# Minibinder variants against a THUMP domain

The target is the THUMP domain of tRNA sulfurtransferase from *Pseudomonas putida*.

Target sequence: REMIERLTCTPGITHFLQVEEYPLGDFDDIVAKCKHHFGHLLAGKHFAVRCKRGGHHDFTSMDVDRYVGSQLRQQCGAAGIELKKPEVLVRIEIRDQRLYVIHNQ

Starting binder sequence: EPAPVLGTFAGDGTTLTFRENDIVVIRFADGRVYEFPAPQVRFREVDRRHSTYMLYVRDRKGRNQVFILRFDRGAVELDSVQDKNFRLNLRLQN

Modelled complex:
């Protein structure tokens, strides 16, 4: 007997997110990847970087958020960083030695 | 009555079926079935192009399941973020 599980629709609970998958590089490489995908959206905007991290690393998610946020603001002409209700949310995930950049929804 | 099927990828007892109205159904070999809306995932695009998606699923026990789907022209590799030994290769059915 087959059981069908239909999940309740709540933002961020169940969805497909288009991603770009890369080998994990250093922080400057992460900035380059984020700039490639988001740079054209950032000029004059308030934004935030949100990194989810799994596995063992010599850095924290906060280290990534701060470094990448600072570099994108400087390099892409953003208006500023806004953590609560950003106009653009730069989402990435780092899992072991892989970087996933999540396309803007 | 289920919506018409647009396409199905299958392999190793698992199916990933695209239906009309932006409905996707994944049916695993162990009997788990998940049906969810995926309006940003177009069957014709995944059938023709390389693309990668993260699929987030919340099961009945409240646990989050995360899969990576790597589509490549009539094929998809399905990889679990949580289970390093889980990797399936599905092929588009005629």
């Amino acid at each position: 007997r087959e059981m069908i599980e239909r999940l309740t629709c709540t933002p961020g609970i169940t969805h497909f997110l288009q991603v770009e998958e890369y080998p994990l590089g250093d922080f400057d490489d992460i900035v380059a990847k984020c700039k490639h995908h988001f740079g054209h959206l950032l000029a004059g905007k308030h934004f935030a970087v949100r990194c989810k991290r799994g596995g063992h690393h010599d850095f924290t998610s906060m280290d990534v958020d701060r470094y990448v946020g600072s570099q994108l603001r400087q390099q892409c002409g953003a208006a500023g960083i806004e953590l609560k209700k950003p106009e653009v949310l730069v989402r990435i995930e780092i899992r072991d030695q892989r970087l996933y950049v999540i396309h803007n929804q | 009555e289920p919506a018409p099927v647009l396409g199905t990828f299958a392999g190793d007892g698992t199916t990933l079926t695209f239906r009309e109205n932006d409905i996707v159904v994944i049916r695993f070999a162990d009997g788990r079935v998940y049906e969810f809306p995926a309006p940003q995932v177009r069957f014709r695009e995944v059938d023709r192009r390389h693309s990668t998606y993260m699929l987030y699923v919340r099961d009945r026990k409240g646990r989050n399941q995360v899969f990576i789907l790597r589509f490549d022209r009539g094929a998809v590799e399905l990889d679990s973020v949580q289970d390093k030994n889980f990797r399936l290769n599905l092929r588009l059915q005629n």

All structures and binding effects described here are computed predictions, not experimental measurements.

## 1. Glu35 to Arg

Does editing the binder's Glu35 to Arg deserve priority when choosing designs to make?

Result: No, predicted binding falls sharply, and the starting design remains the baseline. Glu35, on binder strand 4, forms a salt bridge with target Arg6. With Arg there, the binder cannot be reliably placed on the target. The charge reversal probably turns an attraction into a repulsion.

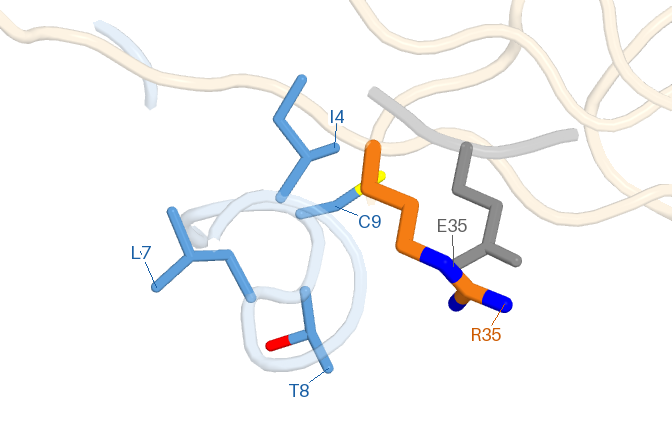
Glu35 to Arg, with the old binder overlaid on the new pose, showing the old side chain in gray, the new in orange, and target Ile4, Leu7, Thr8 and Cys9 in blue. Each close-up shows one of several predicted models, with close polar atoms joined by dashes; the text goes by what most predictions agree on, which may be fewer bonds.

## 2. Val57 to Ala

Can the Val57 to Ala variant out-bind the baseline?

Result: Yes, it is predicted to, and it becomes the baseline. On binder strand 5, Val57 only grazes target Leu7 and Ile13, whereas Ala57 rests against Leu7. The smaller side chain may let the two surfaces fit more closely.

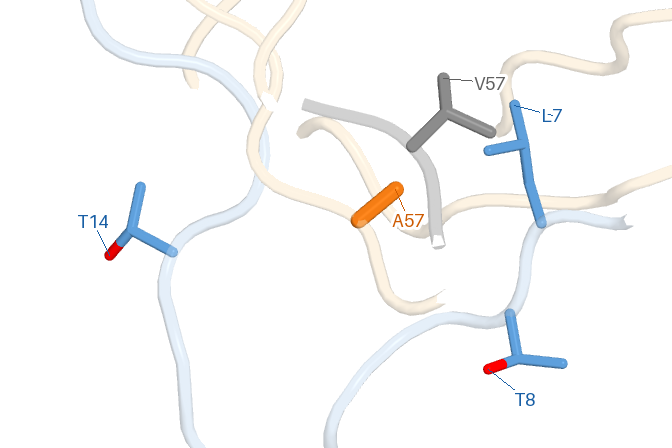
Val57 to Ala, with target Leu7, Thr8 and Thr14.

## 3. Gln40 to Arg

After Gln40 to Arg, does the binder hold the target more or less tightly?

Result: Apparently neither; modelled binding is about the same, so the baseline stays. The binder's loop residue Gln40 brushes target Thr14 and Phe16, while Arg40 brushes target Gln105. Elsewhere, binder Lys84 loses its salt bridge with target Asp96. Trading one marginal contact for another seems to offer little.

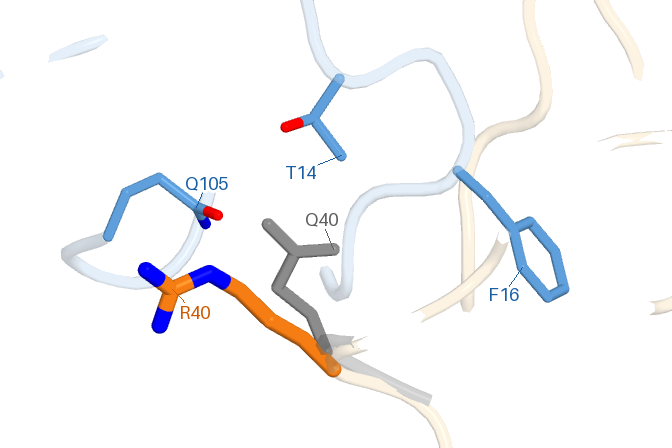
Gln40 to Arg, with target Thr14, Phe16 and Gln105.

## 4. Arg32 to Glu

Does Arg32 to Glu improve the binder's affinity?

Result: No, predicted affinity is steady, and the edit is set aside. Arg32, on binder strand 4, has no lasting target contact, and Glu32 only skims target Pro11. The binder shifts, moving its Tyr34 from target Leu7 to Pro11, Gly12 and Ile13. Neither charge finds a partner here, which may explain the tie.

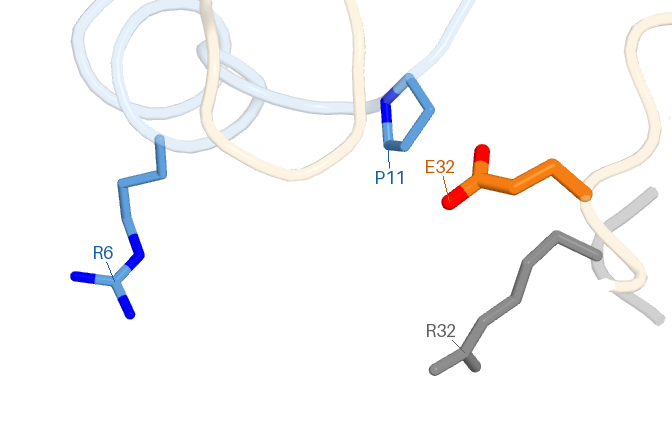
Arg32 to Glu, with target Arg6 and Pro11.

## 5. Tyr53 to Phe

What is the verdict on Tyr53 to Phe?

Result: Neutral, with computed binding essentially unchanged, so the baseline keeps Tyr. Either ring, on binder strand 5, lies against target Phe16, Leu17 and Gln18, although the pose shifts. This suggests that the aromatic ring does the work and the hydroxyl is dispensable.

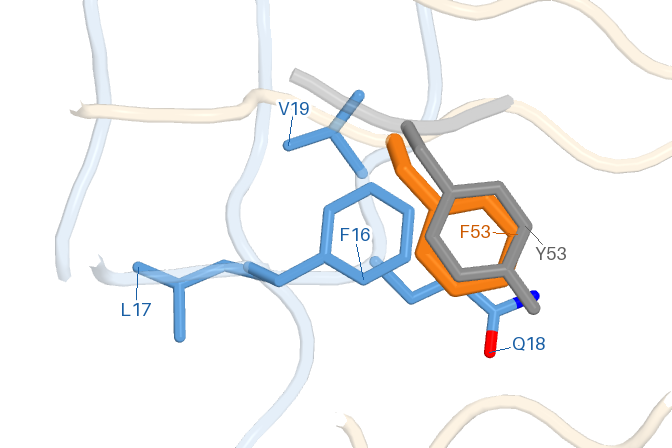
Tyr53 to Phe, with target Phe16, Leu17, Gln18 and Val19.

## 6. Thr52 to Val, Tyr56 to His and Lys84 to Pro

Should a variant combining Thr52 to Val, Tyr56 to His and Lys84 to Pro take priority?

Result: There is no particular reason; predicted binding is similar, and the baseline stands. On binder strand 5, Val52 keeps Thr's backbone hydrogen bond and packing with target Val19. His56, like Tyr, pairs with the backbone of target His15 and hydrogen-bonds to target Glu93. Pro84, in a binder loop, gives up the salt bridge with target Asp96. The pose shifts, but the preserved strand pairing may be why little changes overall.

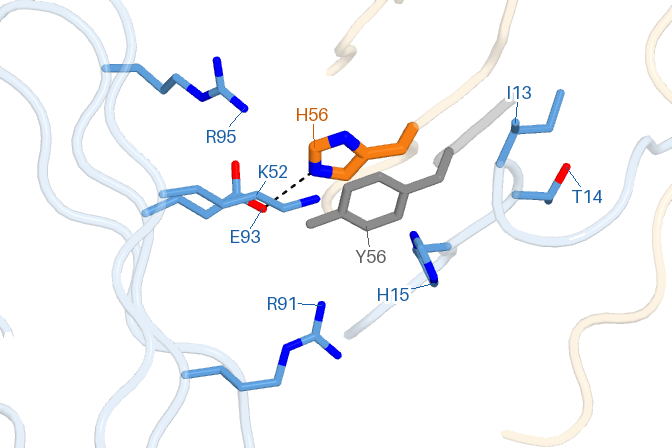
Tyr56 to His, with target residues including His15, Lys52, Arg91, Glu93 and Arg95.

## 7. Tyr56 to Lys

Can the Tyr56 to Lys variant bind better than the baseline?

Result: Yes, by a slight predicted margin, and it becomes the baseline. Binder Lys56 keeps the backbone pairing with target His15, loses Tyr's packing against target Leu17, and replaces the hydrogen bond to target Glu93 with a salt bridge. It also sits near the target's positive Lys52, Arg91 and Arg95, whose repulsion may limit the gain.

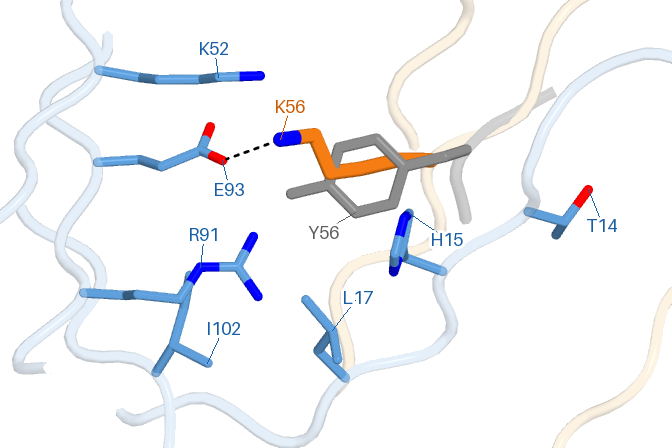
Tyr56 to Lys, with target residues including His15, Leu17, Lys52, Arg91 and Glu93.

## 8. Gly31 to Lys, Val41 to Tyr and Lys56 to Ile

After Gly31 to Lys, Val41 to Tyr and Lys56 to Ile, is binding tighter or looser?

Result: Far looser, by prediction, so the baseline is retained. Binder Ile56 keeps the backbone bond to target His15 but cannot form the salt bridge with target Glu93. Lys31, on binder strand 4, gains one with target Glu2, and the binder's loop residue Tyr41 reaches beyond target Phe16 to Gln18. The pose shifts, and binder Phe36 leaves Phe16. The lost charge pair or the added bulk at position 41 could be responsible, but the edits are not tested separately.

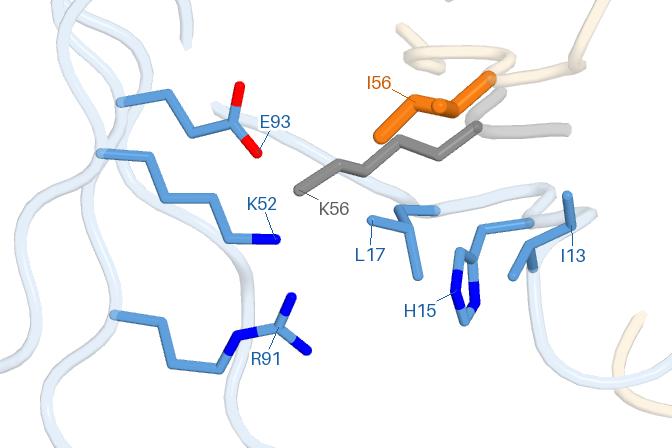
Lys56 to Ile, with target residues including His15, Leu17 and Glu93.

## 9. His50 to Pro

Does His50 to Pro raise affinity for the target?

Result: No, expected affinity holds level, and the baseline keeps His. Neither residue, on binder strand 5, makes a persistent target contact, which probably explains the tolerance. Elsewhere, binder Gln40 gains a hydrogen bond to target Gln105, while binder Lys84 loses its salt bridge with target Asp96.

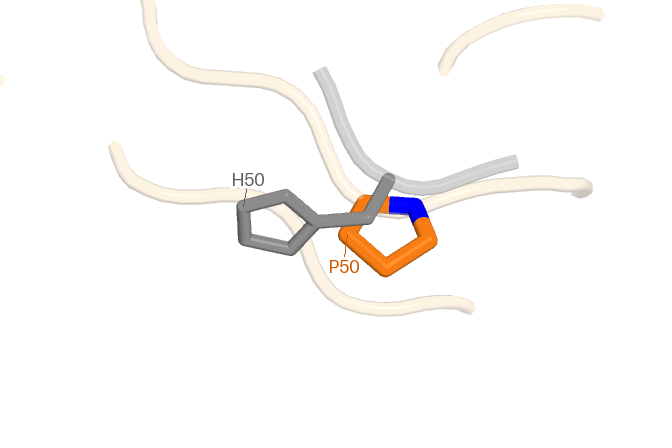
His50 to Pro, with no target residue near enough to be drawn.

## 10. Arg32 to Glu, Pro37 to Arg and Phe67 to Tyr

What is the verdict on combining Arg32 to Glu, Pro37 to Arg and Phe67 to Tyr?

Result: Favorable: predicted binding improves, and all three edits enter the baseline. Binder positions 32 and 37 lie on strand 4 and position 67 on strand 6, and none steadily touches the target before or after. The pose shifts, but the contacts do not explain the gain. Arg32 to Glu alone is neutral on an earlier baseline, and no single edit can be credited here.

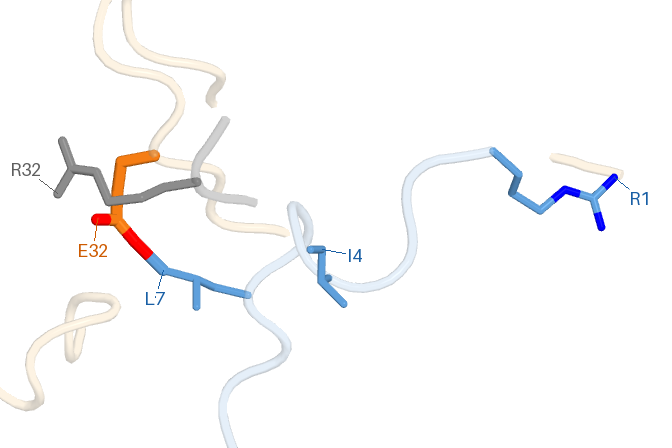
Arg32 to Glu, with target Arg1, Ile4 and Leu7.

## 11. Ala38 to Asn

Is Ala38 to Asn an edit to prioritize?

Result: No, modelled binding falls, and the baseline keeps Ala. In a binder loop, Ala38 sits against target Phe16. Asn38 keeps that contact and hydrogen-bonds to the Phe16 backbone, but binder Gln40 loses its own bond to that backbone, and binder Phe36 parts from target Thr14. The larger, polar side chain seems to compete with its neighbors.

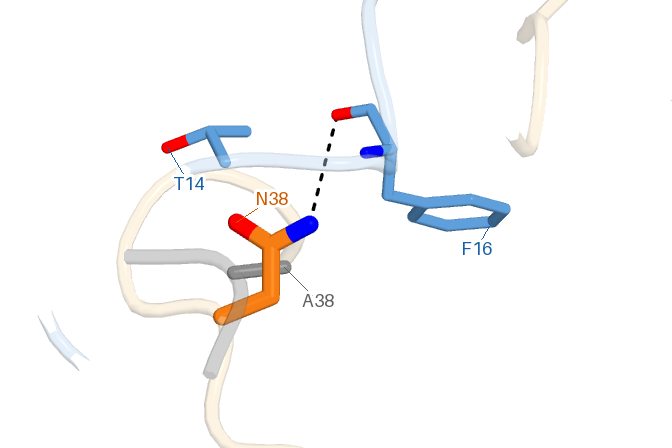
Ala38 to Asn, with target Thr14 and Phe16.

## 12. Glu35 to Phe, Ala57 to Val and Arg60 to Trp

Can a variant with Glu35 to Phe, Ala57 to Val and Arg60 to Trp out-bind the baseline?

Result: No, it is predicted to fall short, and the edits are dropped. Binder Phe35 trades the salt bridge with target Arg6 for packing against target Leu7 and a backbone bond with Thr8. In a binder loop, Trp60 leans on Arg6, where Arg60 has no stable contact, while binder Val57 only grazes target Thr14. Binder Ala38 also loses target Phe16. Variants 1 and 2 suggest that removing Glu35 and restoring Val57 could both contribute.

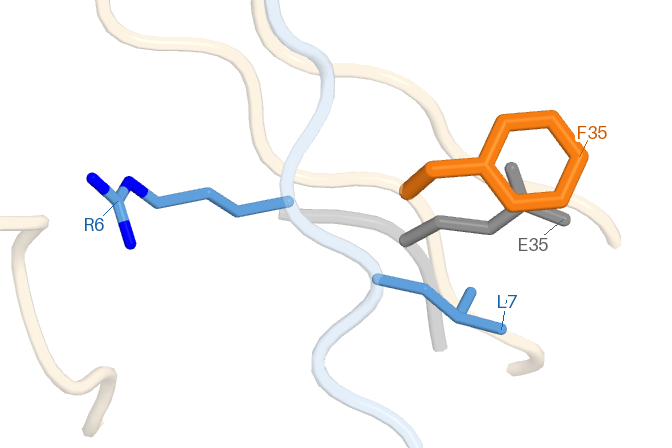
Glu35 to Phe, with target Arg6 and Leu7.

## 13. Tyr53 to Ser, Lys56 to Phe and Asp59 to Tyr

After Tyr53 to Ser, Lys56 to Phe and Asp59 to Tyr, does the binder grip more or less firmly?

Result: Much less firmly, the prediction indicates, so the baseline holds. All three edits lie on binder strand 5. Ser53 loses the ring's packing against target Phe16, Leu17 and Gln18, and takes over binder Thr52's backbone bond to target Val19. Phe56 leaves target His15 and Glu93 for Ile13 and Phe16. Tyr59 pairs with the backbone of target Gly12, where Asp has no steady partner. Together, the edits appear to pull the strand out of register.

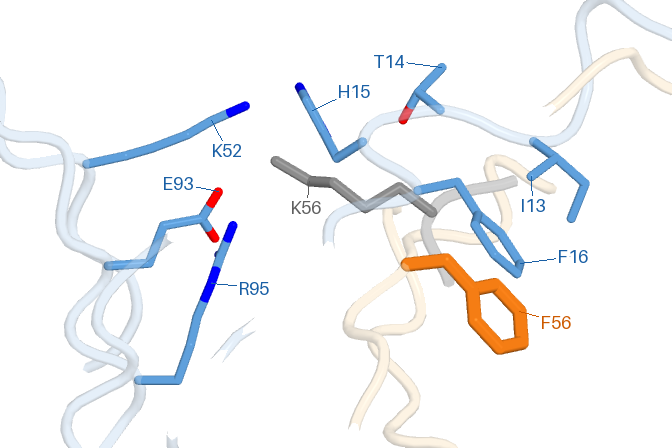
Lys56 to Phe, with target residues including Ile13, His15, Phe16 and Glu93.

## 14. Val33 to Thr, Val41 to Ser and Tyr53 to Trp

Do Val33 to Thr, Val41 to Ser and Tyr53 to Trp together improve affinity?

Result: No, computed affinity is about the same, and the baseline is unchanged. Binder Trp53 covers target Phe16, Leu17 and Gln18 as Tyr does. Position 33, on binder strand 4, swaps a glancing contact with target Arg6 for one with Cys9. Binder Ser41 loses Val's contact with Phe16, but binder Phe43 now meets that residue and may compensate.

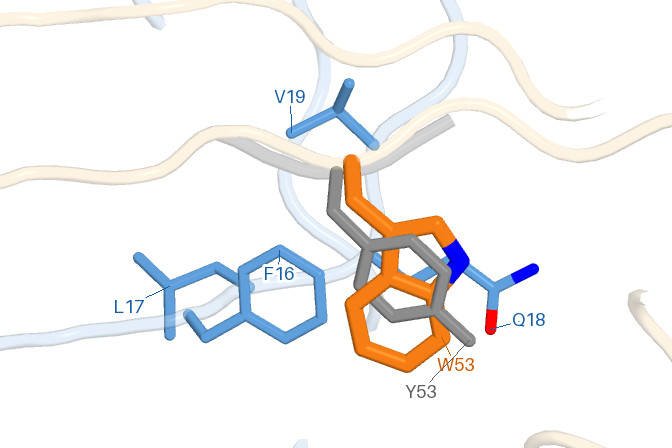
Tyr53 to Trp, with target Phe16, Leu17, Gln18 and Val19.

## What this target wants from a binder

The best design overall is variant 10, predicted to bind far better than the start, with a confidently modelled interface. It carries Arg32 to Glu, Pro37 to Arg, Tyr56 to Lys, Val57 to Ala and Phe67 to Tyr.

Final binder sequence: EPAPVLGTFAGDGTTLTFRENDIVVIRFADGEVYEFRAPQVRFREVDRRHSTYMLKARDRKGRNQVYILRFDRGAVELDSVQDKNFRLNLRLQN

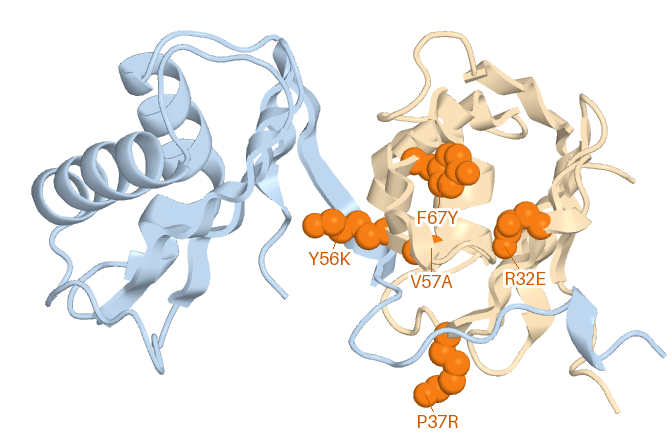
The whole final complex, with the target in pale blue, the binder in pale orange and the side chains that differ from the start as orange spheres.

The predictions favor a binder strand whose positions 52, 54 and 56 pair backbone to backbone with target Val19, Leu17 and His15. Around target Phe16, they favor a largely hydrophobic cluster of binder Phe36, Ala38, Val41, Tyr53, Leu55 and Leu69. An aromatic ring suits binder position 53, and small Ala is preferred at 38 and 57.

They also favor complementary charges: binder Glu35 opposite target Arg6 and, by a slight margin, binder Lys56 opposite target Glu93. Binder Arg70 and Lys84 pair with target Glu21 and Asp96, although the first is never edited and the second seems dispensable. Binder Glu32, Arg37 and Tyr67 are favored as a set, for reasons the contacts leave open.

The predictions argue against a positive charge at binder position 35, Asn at 38, and combinations that remove the acid at 35, strip the ring from 53 or put a purely hydrophobic side chain at 56.